# A nanobody meets glucose-6-phosphate isomerase

Picture a glutamate on a beta strand, just after two glycines. It offers a partner both a charged side chain and a backbone to hydrogen-bond with, while its neighbours leave room for a close approach. That residue marked our site on glucose-6-phosphate isomerase from Eubacteriales.

The target sequence: MRIVFDDIKESLAPNFKGGEKSFASRAYSDGKNKMMKGRLVPGASIGLHRHEGNCEMIYVLEGSGKMLYDGGEERLSAGDFHYCPEGHEHSFINDGDRDLVFIAVVPAQ

The starting nanobody: QVQLQESGGGLVQAGGSLRLSCAASGTTLSKNVNGWYRQAPGKERELVAGIFSDGIAVYADSVKGRFTISRDNAKNTVYLQMNSLKPEDTAVYYCAVHIRLGSRPYDSKKYWGQGTQVTVSS

Modelled complex:
């Protein structure tokens, strides 16, 4: 099936997972997988959280940011892929001056 | 040889405050990610607060607004100010530093302190 994220209304989640500002997303879920195009404005973040019963895969489309992953820093820019396995924790921070835009998939485990 | 020593734990009533300290030797805390973790009996160790080299901090949702991580670079010491403590905050608290050992992916090591007990009574 083809998913066209531009046809899905953007939803804003303030302080998502305890993060700063808002997480903007366009998401499709079939109950087993969540697929989304996400956006963080400068200074916004997805708060620190652990994946239980799922994992997360993130591909950066535009901008850059940093990930706190299992207590360490990973820097991500356009073209980079981040994988957070089940039982691991991460936080995603736009510390830059442009929008951070990415694809995220959260499959059940 | 990296050494981390926690202090400031103890017994406190619910609603009270504690400040944990972690003095480091053998590494420069300001060049690395520093973290405070906790482990309650029968549970896995969890990160409650982290601070990047640039001073940006992240918090677990359960402690955000109540706990503050900070670093004194001159003393090579990282702190956790814990306010509005709840019985659920009872755990052994560990400080950690995540040091990159080389340029390869996953070529890093996490160093731990010995832990300090925090007990919050109702």
């Amino acid at each position: 099936m083809r998913i066209v994220f531009d046809d899905i209304k953007e939803s804003l989640a303030p302080n998502f997972k305890g993060g700063e500002k808002s997480f903007a997303s366009r998401a499709y879920s079939d109950g087993k997988n969540k697929m989304m195009k996400g956006r963080l404005v400068p200074g916004a973040s997805i708060g620190l959280h652990r994946h239980e019963g799922n994992c997360e895969m993130i591909y950066v489309l535009e901008g850059s940011g940093k990930m706190l992953y299992d207590g360490g820093e990973e820097r991500l820019s356009a073209g980079d892929f981040h994988y957070c396995p089940e039982g691991h924790e991460h936080s995603f921070i736009n510390d830059g001056d442009r929008d951070l835009v990415f694809i995220a998939v959260v499959p059940a485990q | 040889q990296v050494q981390l020593q926690e202090s400031g734990g103890g017994l406190v009533q619910a609603g009270g405050s504690l400040r944990l300290s972690c003095a480091a030797s053998g590494t420069t805390l300001s060049k690395n990610v520093n973290g405070w973790y906790r482990q309650a009996p029968g549970k896995e160790r969890e990160l409650v607060a982290g601070i990047f080299s640039d001073g940006i901090a992240v918090y677990a949702d359960s402690v955000k607004g109540r706990f503050t991580i900070s670093r004194d670079n001159a003393k090579n010491t990282v702190y956790l100010q814990m306010n509005s403590l709840k019985p659920e905050d009872t755990a052994v608290y560990y400080c950690a530093v995540h040091i990159r050992l080389g340029s390869r992916p996953y070529d890093s090591k996490k160093y731990w302190g010995q832990g300090t007990q925090v007990t919050v009574s109702s």

Every structure and binding effect here was inferred by computation, and none was observed in an experiment. Numbering runs sequentially along each chain rather than following an antibody scheme.

Our glutamate was target E73. The nanobody's CDR1 and CDR3 met the target stretch from D70 to E73, its CDR2 covered target K66, L68 and I93, and its framework reached the target loop from K17 to E20. Each round made swaps in the best design so far.

## Round 1: V33K/F52W

Binder V33 rested against target G72 and E73, and binder F52 against target K66, L68, E73 and I93. The short version for V33K/F52W: likely much worse binding. No reliable pose emerged, though both larger side chains may have crowded the site. The starting design stayed.

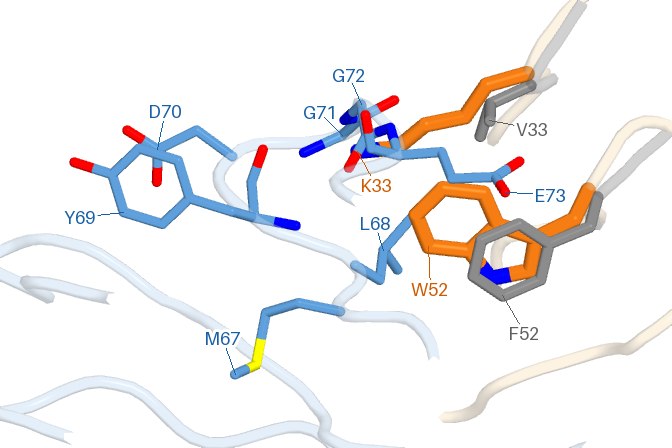
F52W and V33K laid onto the earlier pose near target L68, G72 and E73, with old side chains gray, new ones orange and target residues blue. The close-ups each come from a single predicted structure, whose polar contacts are dashed; only those that persist from model to model count as bonds in the text.

## Round 2: V33I/D54L/Y59G/R100S

Besides V33, this round changed binder D54, salt-bridged to target K66; Y59, grazing target L48; and R100, hydrogen-bonded to the target's E73 backbone. The swaps appeared to impair predicted binding severely. The binder could not be placed with confidence, perhaps because two polar links had been removed.

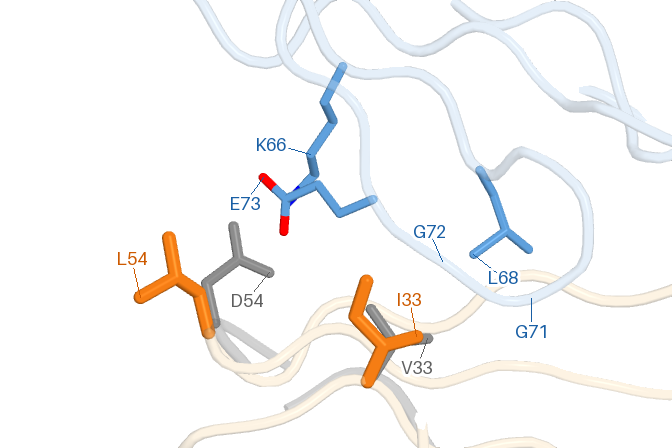
V33I and D54L overlaid on the earlier pose beside target K66, G72 and E73.

## Round 3: S30G/F52L/V58A

Binder S30 had no lasting contact. F52 and V58 shared target L68 and I93, with F52 also reaching target K66 and E73. Upon these swaps, the complex was predicted to form more readily, and this became the best design so far.

L52 kept the phenylalanine's partners, while A58 only brushed target L68, S91 and I93. Binder I56 moved from target K66 to I93, and binder S53 gained backbone and side-chain hydrogen bonds to target E73. Smaller side chains may have let CDR2 settle better, though no single swap could take the credit.

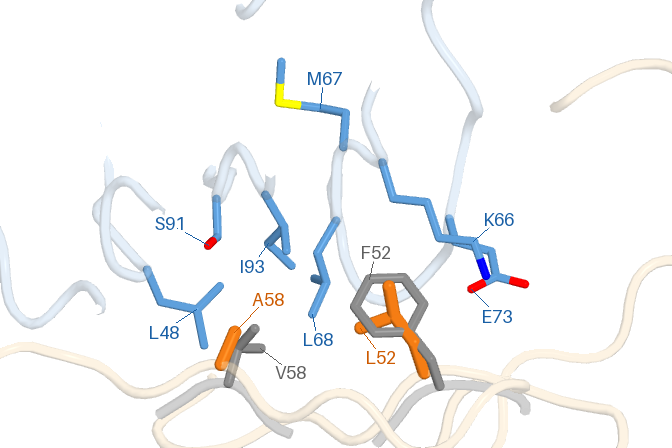
F52L and V58A among target K66, L68, E73 and I93.

## Round 4: S53F/I56F/P105A

Binder S53 now held target E73, I56 lay against target I93 and D95, and P105 had no regular partner. Probably, these swaps left the nanobody binding far less tightly. No dependable pose resulted. Phenylalanine could not supply serine's hydroxyl, and two new rings may have been too bulky.

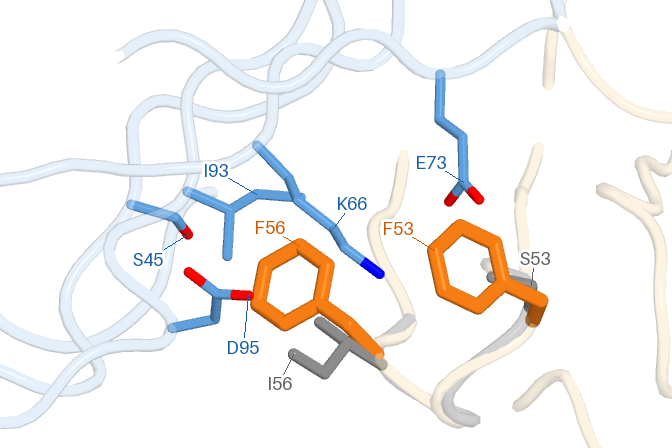
I56F and S53F placed on the earlier pose near target E73, I93 and D95.

## Round 5: S53R/A58L/Y59I

Alongside S53, we come to binder A58, skimming target L68, S91 and I93, and Y59, now bonded backbone to backbone with target L48. This trio on the target: probable large impairment. The pose was uncertain, so crowding at positions 53 and 58 remained a guess.

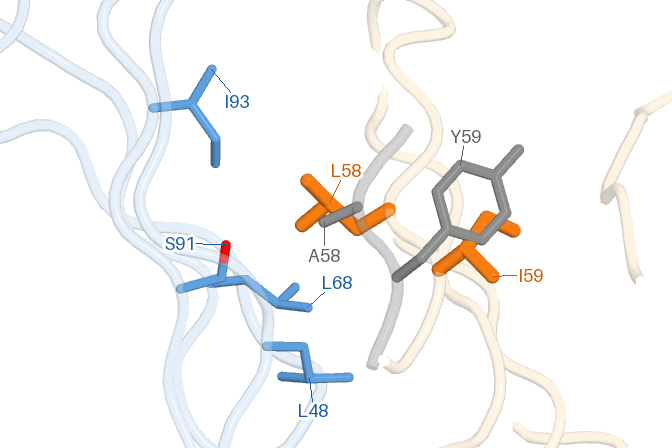
A58L and Y59I beside target L48, L68, S91 and I93.

## Round 6: V33T/S53K/H98E/P105Y

Binder V33 and H98 covered target G71 and G72, V33 and S53 met target E73, and P105 was unengaged. With this variant, the nanobody was expected to bind more loosely.

Yet contacts persisted. T33 and the K53 backbone hydrogen-bonded to target E73, E98 bonded to the target's G72 backbone, and Y105 grazed target E74. These did not readily explain the loss, although E98 brought negative charge toward an acidic stretch.

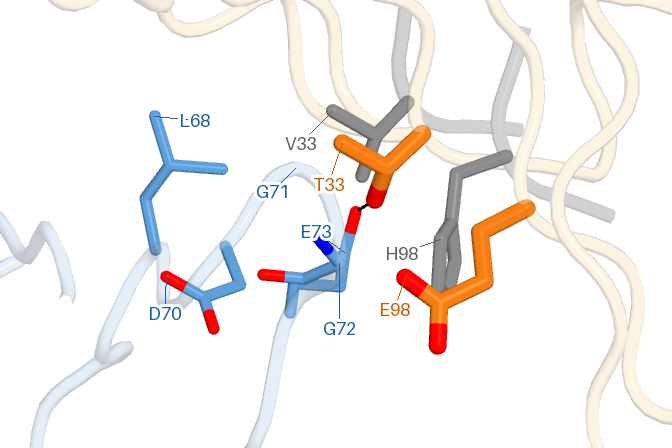
V33T and H98E facing target G71, G72 and E73.

## Round 7: I56A/A58S

Binder I56 leaned on target I93 and D95, while A58 lightly met target L68, S91 and I93. The short version for I56A/A58S: likely far worse binding. S58 gained a hydrogen bond to target S91, but A56 made no sustained contact. The new bond apparently could not repay the lost hydrophobic packing.

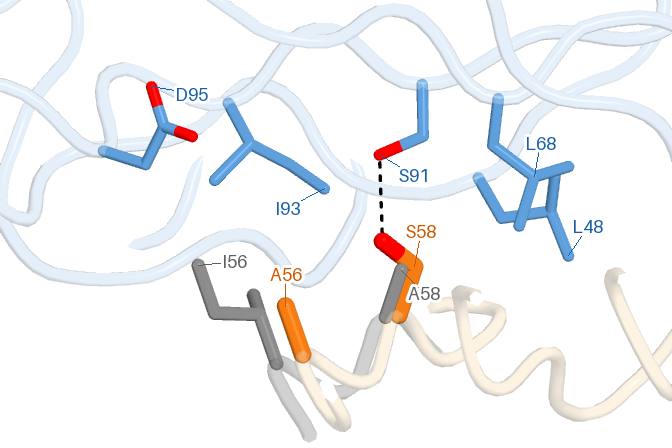
A58S and I56A near target S91, I93 and D95.

## Round 8: L52I/D54S/H98Y

Binder L52 sat among target K66, L68, E73 and I93, D54 paired with target K66, and H98 covered the target's glycine pair. The swaps appeared to impair modelled binding greatly. No trustworthy pose was found. Serine could not keep the salt bridge, which may have contributed.

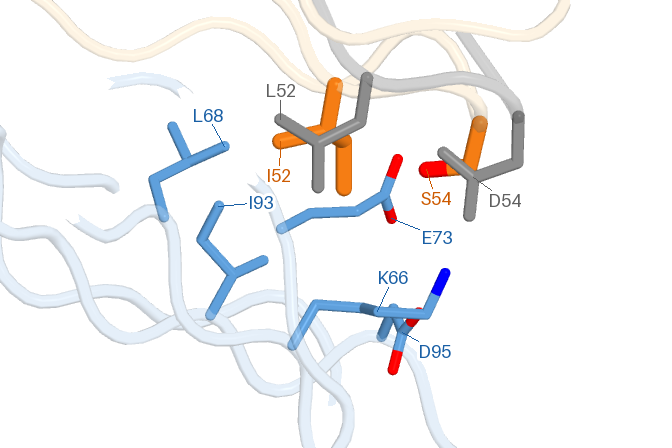
L52I and D54S beside target K66, L68 and D95.

## Round 9: V33I/Y59F

Binder V33 lay across target G71, G72 and E73, and Y59 bonded to the target's L48 backbone. Upon V33I/Y59F, the complex was predicted to form much less readily. With no clear pose, contacts could not tell us why adding one carbon and removing one hydroxyl cost so much.

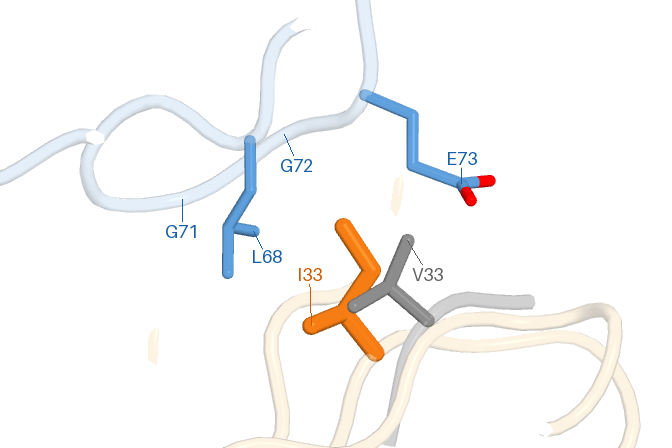
V33I against target G71, G72 and E73.

## Round 10: S53R/D54T/I56G

These three CDR2 residues held target E73, K66 and the I93/D95 patch, respectively. Probably, the swaps left the nanobody binding much less tightly. Its placement was unresolved, plausibly because a hydroxyl bond, a salt bridge and a hydrophobic contact were given up together.

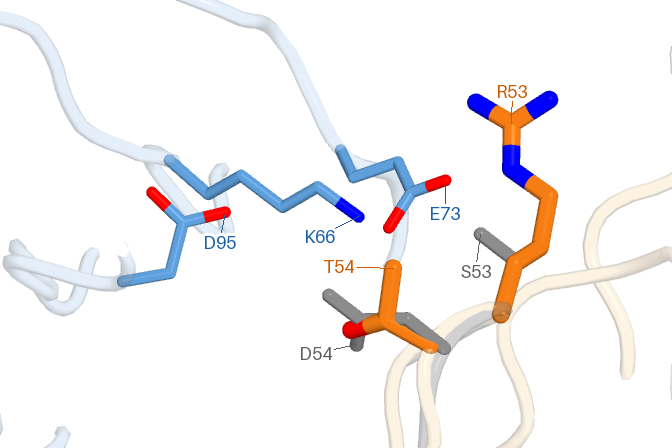
S53R and D54T superimposed on the earlier pose near target K66, E73 and D95.

## Round 11: G50Y/L52N/S53N/Y59S

Binder G50 just reached target L68, part of the patch under L52, while S53 and Y59 bonded to target E73 and L48. These four on the target: probable severe impairment. No convincing pose appeared. Tyrosine may have lacked room, and asparagine may have suited the largely nonpolar patch poorly.

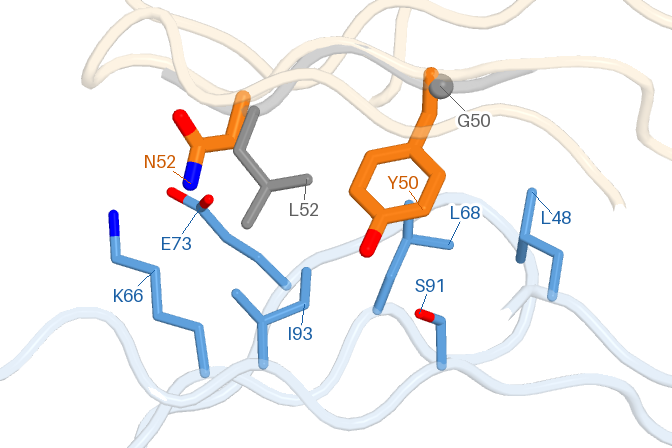
L52N and G50Y laid onto the earlier pose by target L48, L68 and I93.

## Round 12: L52F/D54F/I56P

Binder L52 and D54 both met target K66, and I56 covered target I93 and D95. With this variant, the nanobody was expected to bind far more loosely, and its pose was unreliable. Since the starting design had accommodated F52, suspicion fell more on the lost salt bridge or proline's backbone constraint.

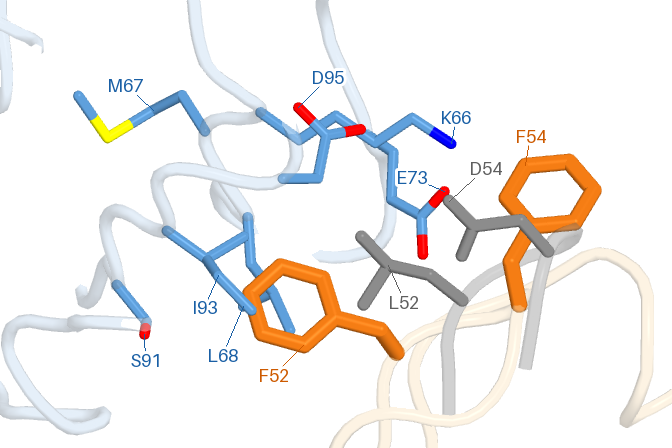
L52F and D54F among target K66, L68, I93 and D95.

## Round 13: G50L/Y59W/P105L

Binder G50 skimmed target L68, Y59 held the target's L48 backbone, and P105 had no stable contact. The short version here: likely much worse binding. The binder found no definite position, perhaps because the added bulk obstructed a close approach.

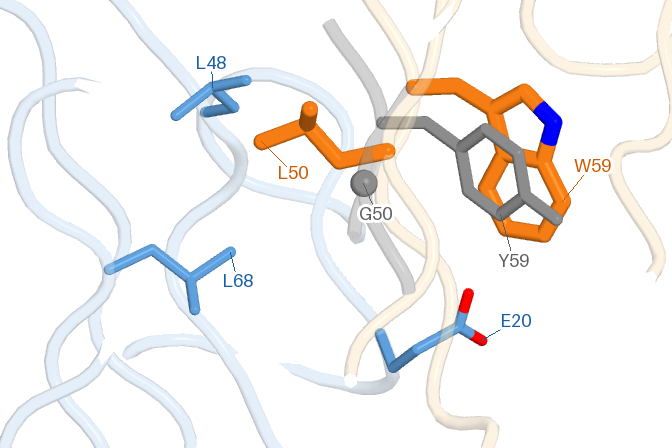
Y59W and G50L near target E20, L48 and L68.

## Round 14: S53G/A58M/Y59R

Binder S53 and Y59 bonded to target E73 and L48, with A58 lightly touching target L68, S91 and I93. The swaps appeared to impair predicted binding sharply. Without a credible pose, the missing hydroxyl at 53 and the long side chain at 58 were only suspects.

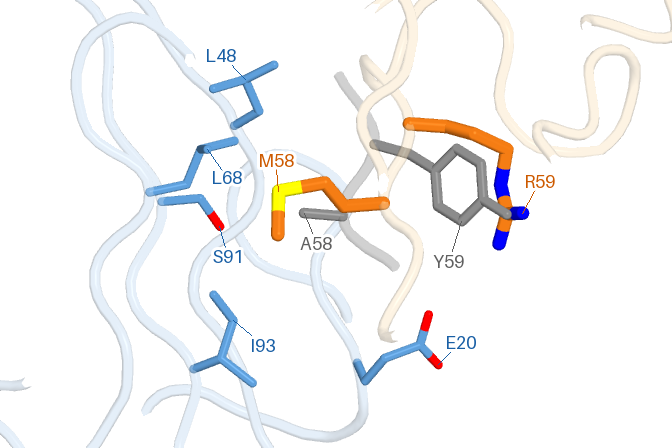
A58M and Y59R beside target E20, L48, L68 and I93.

## Round 15: V33L/G50S/L52G

Binder V33 spanned target G71 to E73, G50 grazed target L68, and L52 covered target K66, L68, E73 and I93. Upon these swaps, the modelled complex formed far less readily.

The pose shifted. L33 kept only target G72, while S50 and G52 made glancing contacts. Binder H98 left the target glycines, and binder K110 lost its bond to the target's D70 backbone. Removing the central leucine may have unseated the surrounding loops.

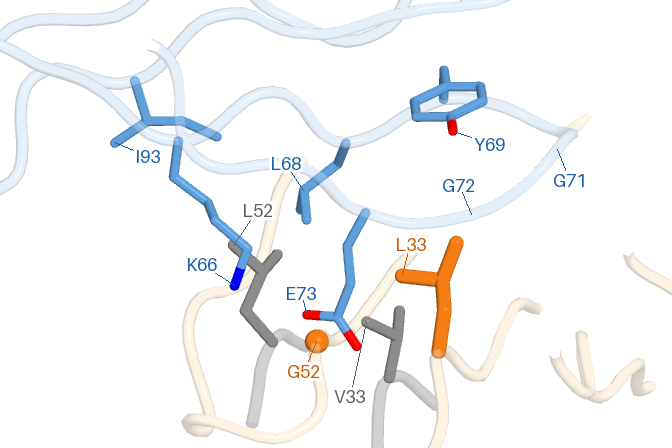
V33L and L52G near target L68, G72 and E73.

## Round 16: S53T/S103P

Binder S53 hydrogen-bonded to target E73, whereas S103 in CDR3 had no consistent partner. Probably, S53T/S103P left the nanobody binding more tightly, and it became the best design so far.

T53 preserved the hydrogen bonds and added packing against target E73, presumably through its extra methyl group. P103 made no lasting contact but might have stiffened CDR3. The two effects were not separated.

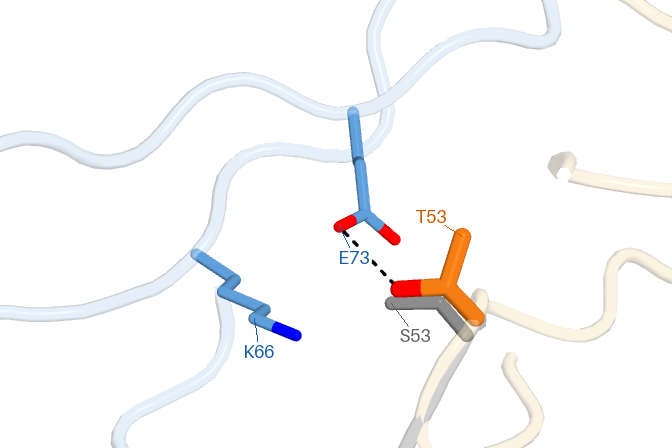
S53T beside target K66 and E73.

## Round 17: D54G/Y59R

Binder D54 paired with target K66 but also sat near the like charge of target D95, while Y59 held the target's L48 backbone. D54G/Y59R on the target: probable major impairment.

R59 formed a salt bridge with target E20 and binder I56 gained contact with target D95, but G54 scarcely reached target K66. The new bridge seemingly could not make up for the old one, or glycine loosened the loop.

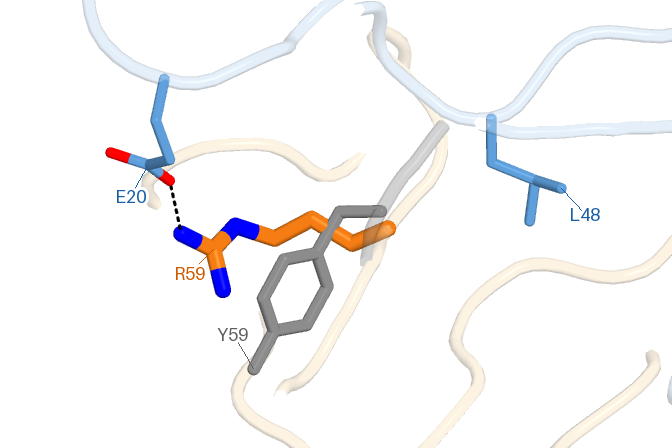
Y59R near target E20 and L48.

## Round 18: T28I/R104S/Y106S/S108G

None of these binder residues, T28 in CDR1 and the rest in CDR3, touched the target consistently. With this variant, the nanobody was predicted to bind more tightly, and all four swaps were kept.

I28 and G108 stayed unengaged, while S104 brushed target E74 and S106 brushed target Y69 and D70. Their neighbours changed more. Binder P105 settled onto target Y69 and G72, and R100 regained its bond to the target's E73 backbone, although binder D61 lost one to the target's G18 backbone. Smaller side chains may have let CDR3 lie closer.

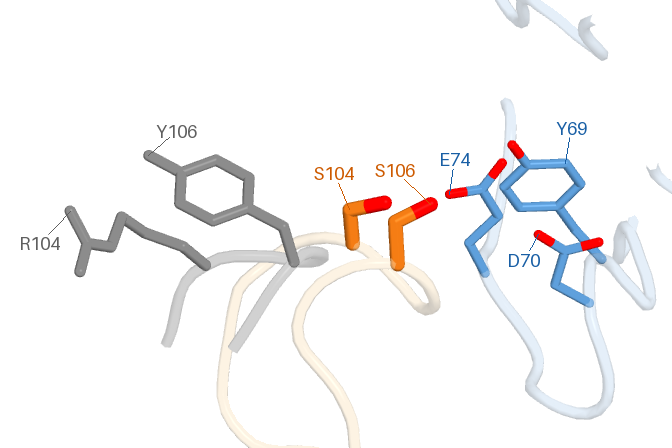
Y106S and R104S beside target Y69, D70 and E74.

## Round 19: V33F/L52A/T53E/Y59P

Binder V33, L52 and T53 all converged on target E73, and Y59 bonded to the target's L48 backbone. The short version for these four: likely far worse binding. No secure pose emerged. E53 may have repelled target E73, and proline may have disturbed the backbone pairing.

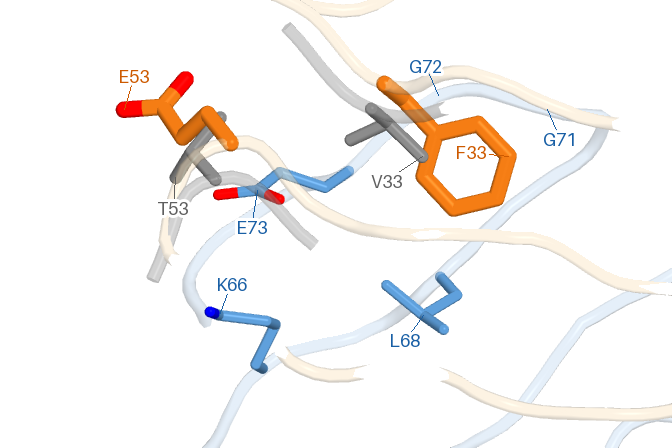
T53E and V33F near target K66, G72 and E73.

## What this target wanted

The best design overall came from round 18 and carried T28I/S30G/F52L/S53T/V58A/S103P/R104S/Y106S/S108G. Its predicted binding was far better than the starting design's, and its interface was modelled with confidence.

Its sequence: QVQLQESGGGLVQAGGSLRLSCAASGTILGKNVNGWYRQAPGKERELVAGILTDGIAAYADSVKGRFTISRDNAKNTVYLQMNSLKPEDTAVYYCAVHIRLGPSPSDGKKYWGQGTQVTVSS

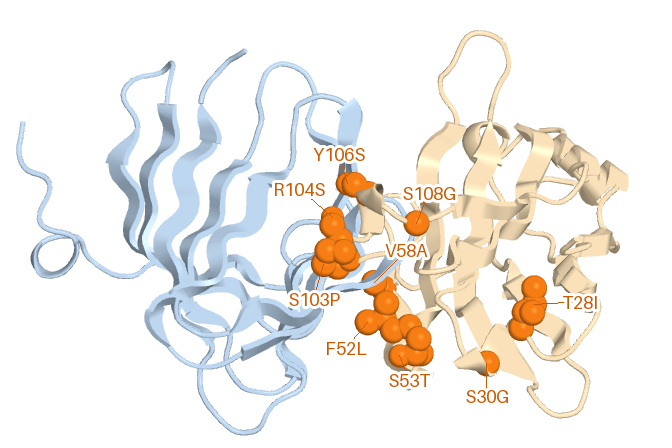
The final complex, with the target pale blue, the binder pale orange and side chains that differ from the start as orange spheres.

So we return to our glutamate. The predictions favored surrounding target E73 with compact binder residues: valine at 33, leucine at 52, and a small hydroxyl-bearing side chain at 53, threonine in the best design. From CDR3, R100 bonded to that glutamate's backbone, H98 covered the target glycines, and P105, flanked by serines, lay along target Y69 and G72 to E74.

Around that core, they favored an aspartate at binder 54 for target K66, an aliphatic side chain at 56 for target I93, little bulk at 50 and 58, and tyrosine at 59, its backbone paired with target L48. The framework took part too, with binder E44 and K64 salt-bridged to target R50 and E20, and binder L47 against target L48 and E89.

They disfavored combinations that enlarged binder positions 33, 50 or 58, put bulk or charge at 53, or replaced L52, D54, I56 or Y59. Because swaps always came in groups, those preferences remain inferences. Still, the predictions favored preserving the snug core over trading part of it for a new hydrogen bond or salt bridge.